Side-chain changes in a nanobody designed against a Streptomyces DUF3499 protein

The target was a DUF3499 domain-containing protein from Streptomyces, possibly just one domain of it: MMPPMCAVCPDTPHADKPLSRFTLVYFRATRTYDDDWVGHPENAVWFCDDHAHLAEGLTDLTAPEALARIPAR

The starting nanobody, numbered sequentially along its chain like the target, was: QVQLVESGGGLVQAGGSLKVSCAASGRTSRIVLEAWFRQAPGKEREFVSGIFRFGFTDYADSVKGRFTISRDNTKNTVSLQMDSLKPEDTAVYYCAAQKGRIVRIDNEDRYDYWGQGTQVTVSS

Structure prediction before any mutation:
């Protein structure tokens, strides 16, 4: 499983910024996930505290659609 | 609508072990994160450990290496194995669950469902 990483910047959990400083956002899924699914689903995207607000209001979009609207360059 | 019921609390000597469990019933398919919080007398409730539906886990620093969270999807049960218990672990332990799309592991306001709690008492 890939470590959490903010979709907007290269921030990832560490001693001074633990996982509690990150938000997981579920965008609209592009496939059905069974209850026994293993691994990170395609519609779940991590954001750090500084950028989590950018995903608000976009969760009805797919992850690629939402990320295209977020200025990450 | 989800009901969470904790069990397994009790009295144990310092250095001992205890397992608490949280059984979920109702419409559980939308739950994305389950967690344990605890509240000691005179203190604010604090995050202990959480487990995401896809299996990723996290722990408060104070319990890392001593506590293990696990889920049995066939029984809709989340358990917390507590080893090397200390008197400061004495608290009411609460099970909680989030269903939303904006998920913060230690943010109490994001948890939609809460159990009634189970007492864990660690004697010195």
């Amino acid at each position: 499983m890939m470590p959490p990483m903010c979709a907007v910047c290269p921030d990832t959990p560490h001693a001074d910024k633990p996982l509690s400083r990150f938000t997981l956002v579920y965008f609209r899924a592009t496939r059905t996930y069974d209850d026994d699914w293993v691994g990170h689903p395609e519609n779940a995207v991590w954001f750090c505290d500084d950028h989590a607000h950018l995903a608000e209001g976009l969760t009805d979009l797919t992850a690629p659609e939402a990320l295209a609207r977020i200025p990450a360059r | 609508q989800v009901q969470l019921v904790e069990s397994g609390g009790g009295l144990v000597q310092a250095g001992g072990s205890l397992k608490v469990s949280c059984a979920a019933s109702g419409r559980t398919s939308r739950i994305v994160l389950e967690a344990w919080f605890r509240q000691a007398p005179g203190k604010e409730r604090e995050f202990v450990s959480g487990i995401f539906r896809f299996g990723f886990t996290d722990y408060a620093d104070s319990v890392k290496g001593r506590f293990t969270i696990s889920r049995d999807n066939t029984k809709n049960t989340v358990s917390l194995q507590m080893d090397s218990l200390k008197p400061e672990d004495t608290a009411v332990y609460y099970c909680a669950a989030q269903k939303g799309r904006i998920v913060r592991i230690d943010n109490e306001d994001r948890y939609d469902y809460w159990g009634q709690g189970t007492q864990v008492t660690v004697s010195s």

Nothing was measured in a lab, and every structure and effect described here came from computer prediction.

The first variant carried G100->S in the binder's CDR3, and its predicted affinity fell relative to the starting design, which remained the parent. Glycine only grazed target Y26, and serine did the same, so the contacts did not explain the loss. Glycine can adopt backbone angles that other residues find costly, and the loop may have needed that freedom.

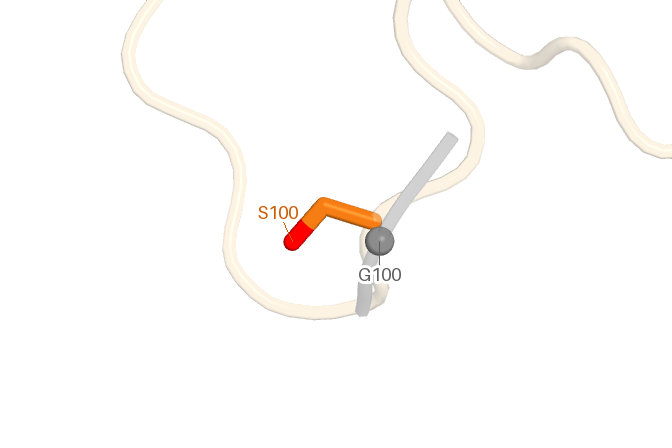
G100->S, with no target residue near enough to draw; close-ups show the old side chain in gray, the new one in orange and target residues in blue. The close-ups each come from a single predicted structure, whose polar contacts are dashed; a bond that most other predictions lack is treated as absent in the text.

Changing F52->P and F54->Y together in CDR2 was predicted to impair binding severely. In the parent, F52 lay against target L24 and W46, and F54 against target M1, L24 and P41, covering a largely hydrophobic patch. The variant could not be placed reliably on the target. Proline removed an aromatic ring and constrained the backbone, while tyrosine added a polar hydroxyl, and either could have been responsible.

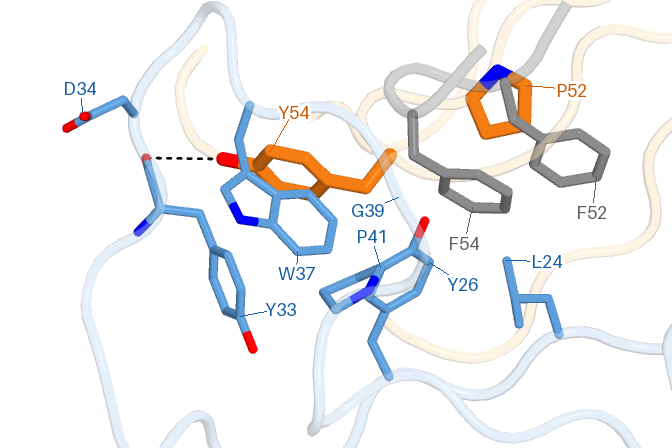
F52->P and F54->Y, with target residues including L24, Y26, W37 and P41.

With V103->P in CDR3, predicted affinity dropped sharply. V103 had touched target L24 and Y26 with its side chain and hydrogen-bonded to L24 backbone to backbone, as neighbouring beta strands do. Proline has no amide hydrogen and fits poorly into a strand, so it probably disrupted this pairing, although the modelled complex was too uncertain to show it.

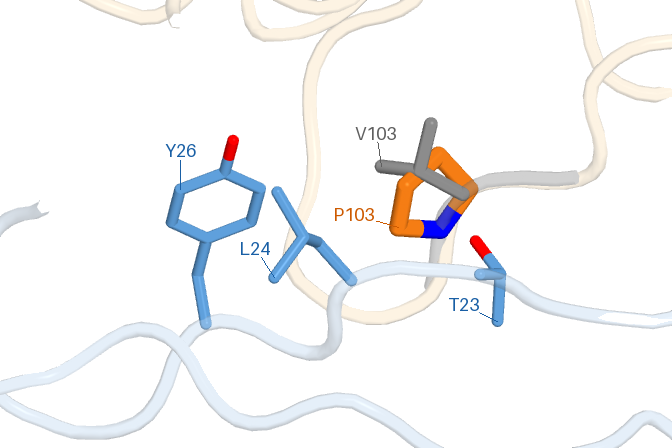
V103->P beside target T23, L24 and Y26.

The CDR3 changes R101->Y and D106->T were together predicted to impair binding. Y101 kept the backbone pairing with target Y26 and still rested on Y26 and T59, but lacked the arginine's hydrogen bond to the backbone of target T59. T106 touched target S20 just as the aspartate had. The missing hydrogen bond was a plausible cause, though the two changes were not separated.

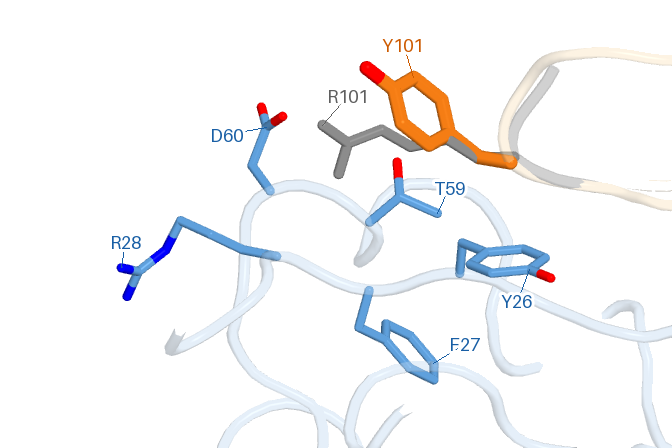
R101->Y with target Y26, F27, R28, T59 and D60.

Predicted affinity also fell for F56->S in CDR2 combined with I105->V in CDR3. Binder F56 had covered target M1, P4 and L19, whereas serine made no lasting contact. The shorter V105 kept target S20 but no longer reached L19, and binder F54 lost its contact with M1. Both changes removed nonpolar surface near L19, which likely left this part of the target less well buried.

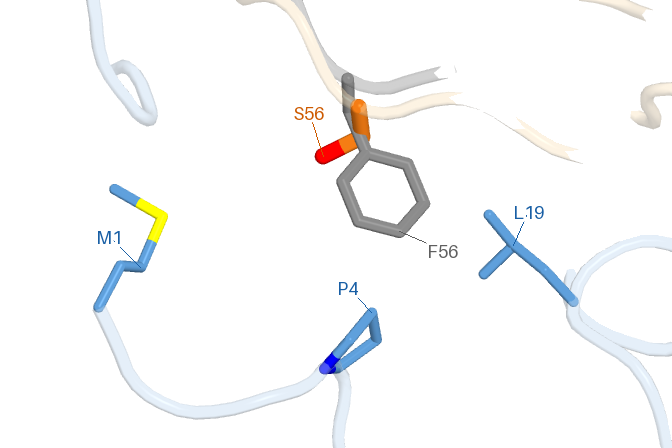
F56->S near target M1, P4 and L19.

D58->Q in CDR2 with R101->K in CDR3 left predicted affinity essentially unchanged, and the parent was retained. Q58 sat against target L19 as the aspartate had. Lysine preserved the arginine's contacts, including the hydrogen bond to the target T59 backbone, and added a salt bridge to target D60. Elsewhere, binder F56 gained target W46 and binder F54 lost target M1. A long, positive side chain seemed to suit position 101, but the extra charge pair brought no net gain in this combination.

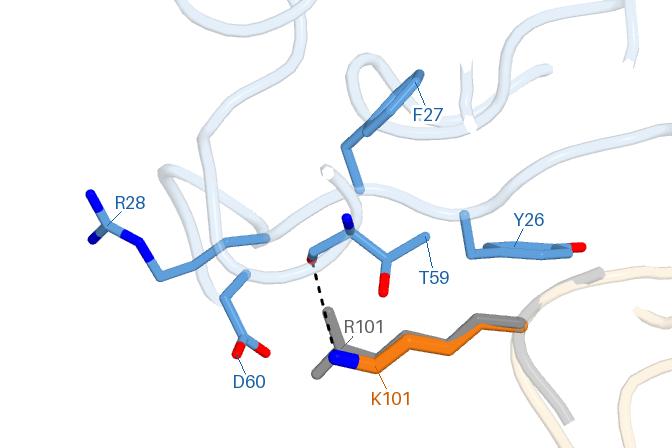
R101->K with target Y26, F27, R28, T59 and D60.

On its own, V103->K was predicted to weaken binding. The lysine kept the backbone bond to target L24 and the contact with Y26, but stopped packing against L24. CDR2 contacts shifted too: binder R53 lost its salt bridge to target D35, F54 lost target P41, and F56 traded target L19 for P3 and W46, while binder D58 gained a hydrogen bond to the target S20 backbone. A flexible, charged side chain was apparently a poor substitute for a compact hydrophobic one here.

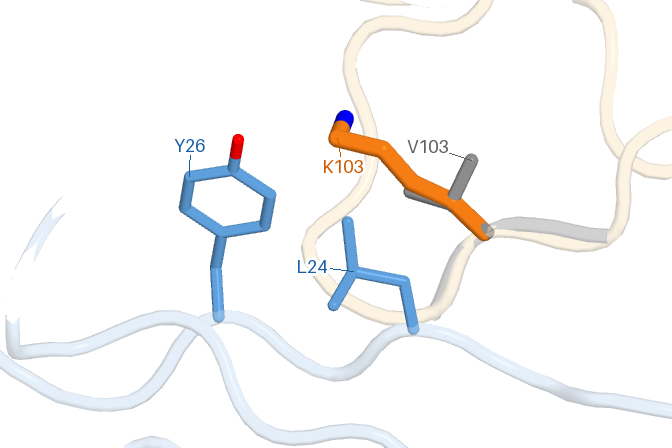
V103->K beside target L24 and Y26.

A large fall in predicted affinity followed R104->F in CDR3. The arginine had formed a salt bridge with target D49, hydrogen-bonded to the backbone of target S20 and lain along T23. Phenylalanine could supply neither the charge nor a side-chain hydrogen bond, and no dependable binding arrangement emerged. This suggested that R104 was a polar anchor that bulk alone could not replace.

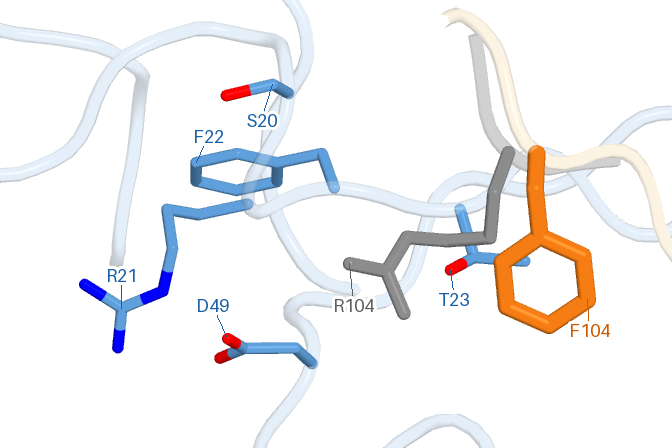
R104->F with target S20, R21, F22, T23 and D49.

The variant with F56->N and R101->I was predicted to bind less well than the parent. Asparagine only brushed target M1, P4 and L19, which the ring had covered. I101 retained the backbone pairing with target Y26 and the contact with T59, but lost both the packing on Y26 and the hydrogen bond to T59. Several neighbouring CDR2 contacts also rearranged. The result fitted a need for a ring at 56 and a long hydrogen-bond donor at 101, without showing which mattered more.

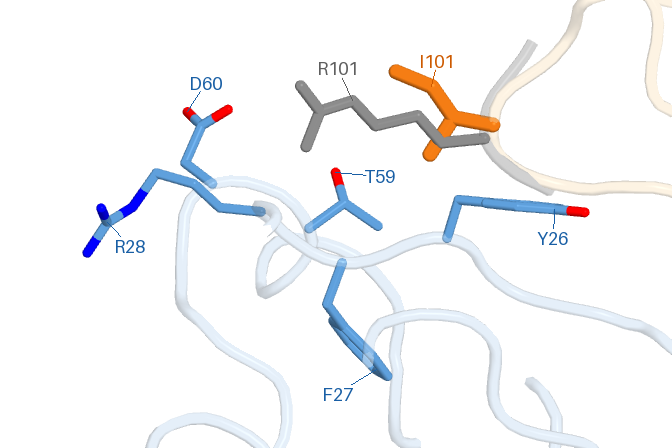
R101->I with target Y26, F27, R28, T59 and D60.

Combining F54->S with G100->L was predicted to impair binding greatly. The model could not settle on a complex, so the new contacts were unknown. Serine was probably too small and polar to cover target M1, L24 and P41 as F54 had, and leucine put bulk where even serine had been unfavourable. The loss could not be assigned to either alone.

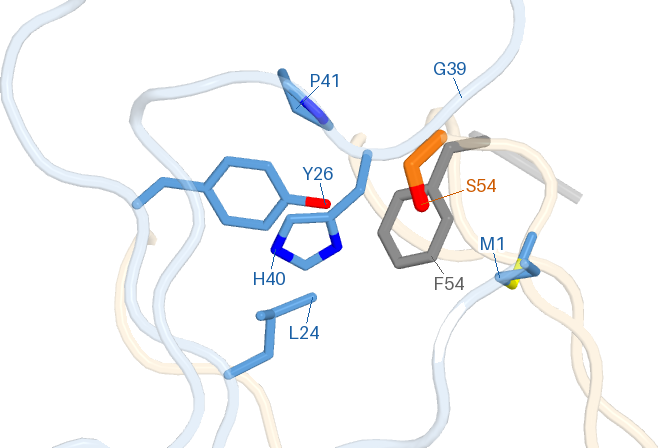
F54->S with target residues including M1, L24, H40 and P41.

For I102->Q in CDR3, predicted affinity fell steeply. Glutamine still touched target V25, as isoleucine had, and the only contact lost was that of neighbouring binder V103 with target L24. This small difference did not account for so large an effect. One possibility was that isoleucine, being hydrophobic and branched close to the backbone, helped hold the loop in its strand-like shape.

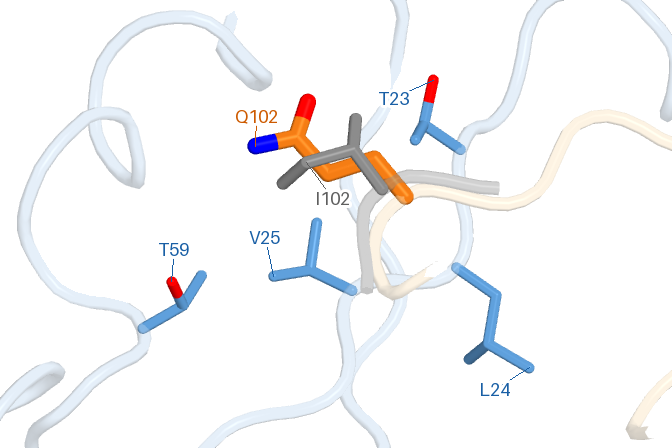
I102->Q with target T23, L24, V25 and T59.

G100->F, made alone, was predicted to damage binding badly. The glycine had made only marginal contact with target Y26, and with a ring in its place no convincing complex was found. Taken with the serine and leucine variants, this suggested that position 100 had little room for a side chain or needed glycine's flexibility. A residue that hardly met the target could still be hard to replace.

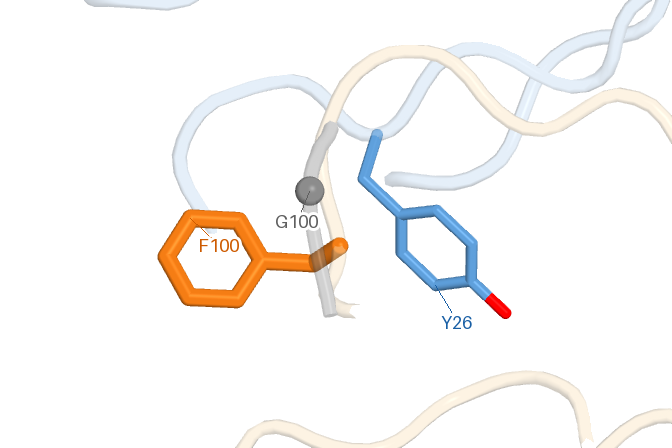
G100->F beside target Y26.

Predicted affinity fell far below the parent's with D58->E and R104->Y, and again the binder's position was uncertain. Glutamate was a modest extension of the aspartate next to target L19. Tyrosine could donate a hydrogen bond but could not replace the salt bridge to target D49. Since phenylalanine at 104 had done similar harm by itself, losing the arginine was the likelier cause.

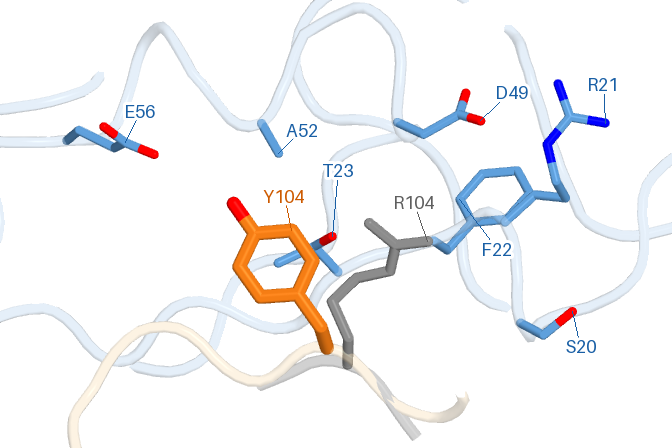
R104->Y with target residues including S20, T23, D49 and E56.

The single change F54->M was predicted to improve binding, and this variant became the parent. Methionine kept target L24 and reached H40, giving up M1, while its contact with P41 varied between predictions. Binder F52 gained target L19, F56 gained target P3, and R53 exchanged its salt bridge with target D35 for a hydrogen bond to that residue's backbone. A flexible hydrophobic chain may have fitted this patch better than a rigid ring, letting its neighbours settle.

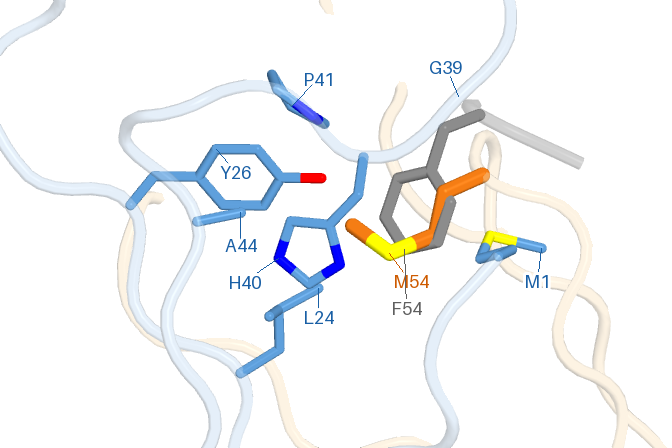
F54->M with target residues including M1, L24, H40 and P41.

Adding D58->Y and V103->I raised predicted affinity, and both were carried forward. In the parent, D58 touched target L19 and hydrogen-bonded to the S20 backbone. Tyrosine spread across target P18, L19 and S20 and also hydrogen-bonded to S20, pairing a broad nonpolar face with a polar bond. I103 kept the valine's contacts with target L24 and Y26, including the backbone pairing. The visible gain was at 58, but this variant alone could not apportion the credit.

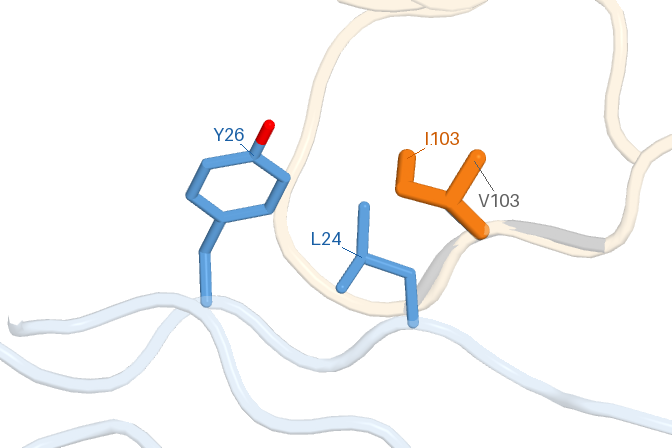
V103->I beside target L24 and Y26.

M54->Y together with I103->Y was predicted to impair binding heavily, so the parent stood. Y54 kept target P41 but left L24 and H40 for Y26 and W37. Y103 retained its backbone bond and the Y26 contact, yet it too stopped packing on target L24. Binder Y56's predecessor F56 lost target P3 and Y58 lost target P18, although binder D106 gained a hydrogen bond to S20. The two rings were probably too bulky to fit around L24, which lost side-chain cover from both loops.

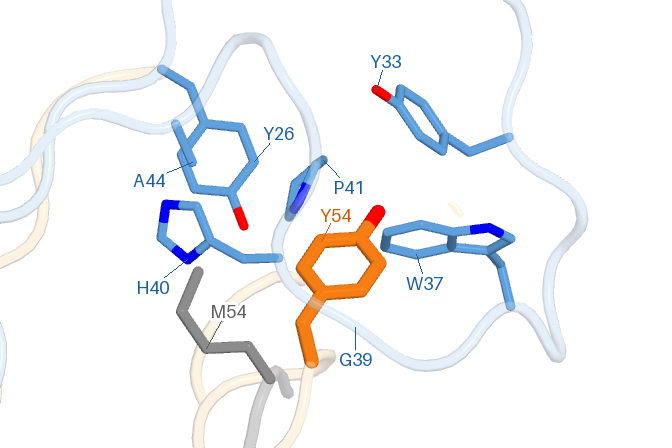
M54->Y with target residues including Y26, W37, H40 and P41.

Predicted affinity rose with F52->Y and F56->Y, giving a new parent. Y52 lay against target L19, L24 and W46 just as phenylalanine had. Y56 kept target M1, P4 and W46, lost P3, and gained a hydrogen bond to the backbone of target M2. Unlike serine or asparagine at 56, tyrosine offered a polar group without sacrificing the ring. That bond may have helped, but neither change was tested alone.

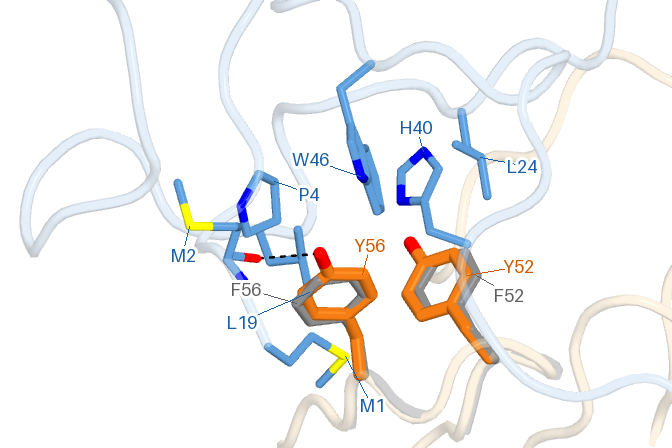
F52->Y and F56->Y with target residues including M1, M2, P4, L19, L24 and W46.

The reversion Y58->D was predicted to impair binding, so tyrosine was kept. Aspartate still touched target L19 and hydrogen-bonded to the S20 backbone, but no longer packed on P18 or S20. Binder Y56 picked up L19 without making good the loss. Because only position 58 changed, this variant showed that Y58 contributed to predicted affinity in its own right, probably through the wider surface it covered.

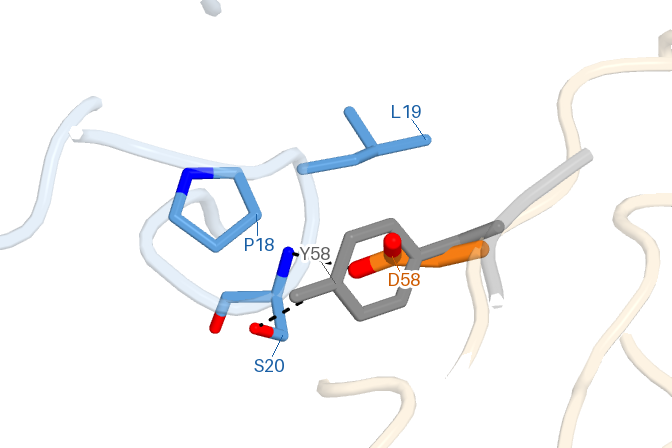
Y58->D with target P18, L19 and S20.

The best design overall carried F52->Y, F54->M, F56->Y, D58->Y and V103->I. It was predicted to bind far better than the start, with a confidently modelled interface. Its sequence was: QVQLVESGGGLVQAGGSLKVSCAASGRTSRIVLEAWFRQAPGKEREFVSGIYRMGYTYYADSVKGRFTISRDNTKNTVSLQMDSLKPEDTAVYYCAAQKGRIIRIDNEDRYDYWGQGTQVTVSS

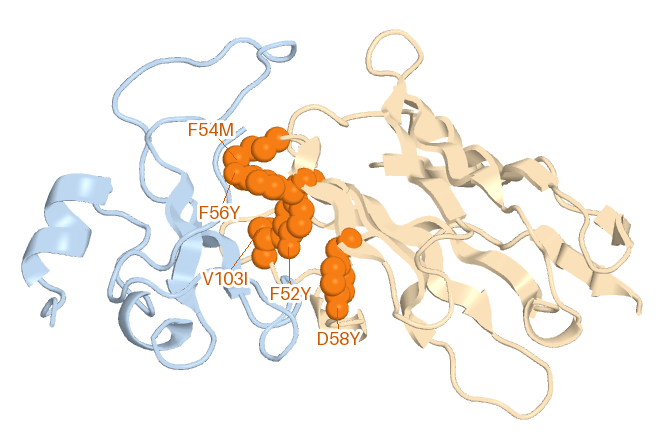
The final complex, with the target in pale blue, the binder in pale orange and side chains that differ from the start as orange spheres.

For this target, the predictions favored a CDR3 that paired with the target strand, through the backbones of binder 101 and 103 and target Y26 and L24. Position 103 suited a branched aliphatic residue, valine or isoleucine, packed against L24. Position 101 suited arginine or lysine reaching the target T59 backbone, and 104 called for the arginine that bridged to target D49. G100 and I102 were best left alone, even though neither was among the final model's main contacts.

In CDR2, the predictions favored broad cover of the target's hydrophobic surface: an aromatic ring at 52 over L19, L24 and W46, methionine at 54 among L24, H40, P41 and W46, and tyrosines at 56 and 58 that combined packing with hydrogen bonds to M2 and S20. The changes to avoid were a side chain at 100, glutamine at 102, proline or lysine at 103, and an aromatic ring at 104. Small polar residues at 54 or 56 and tyrosine at 54 or 103 also looked unfavourable, though they were seen only alongside other changes.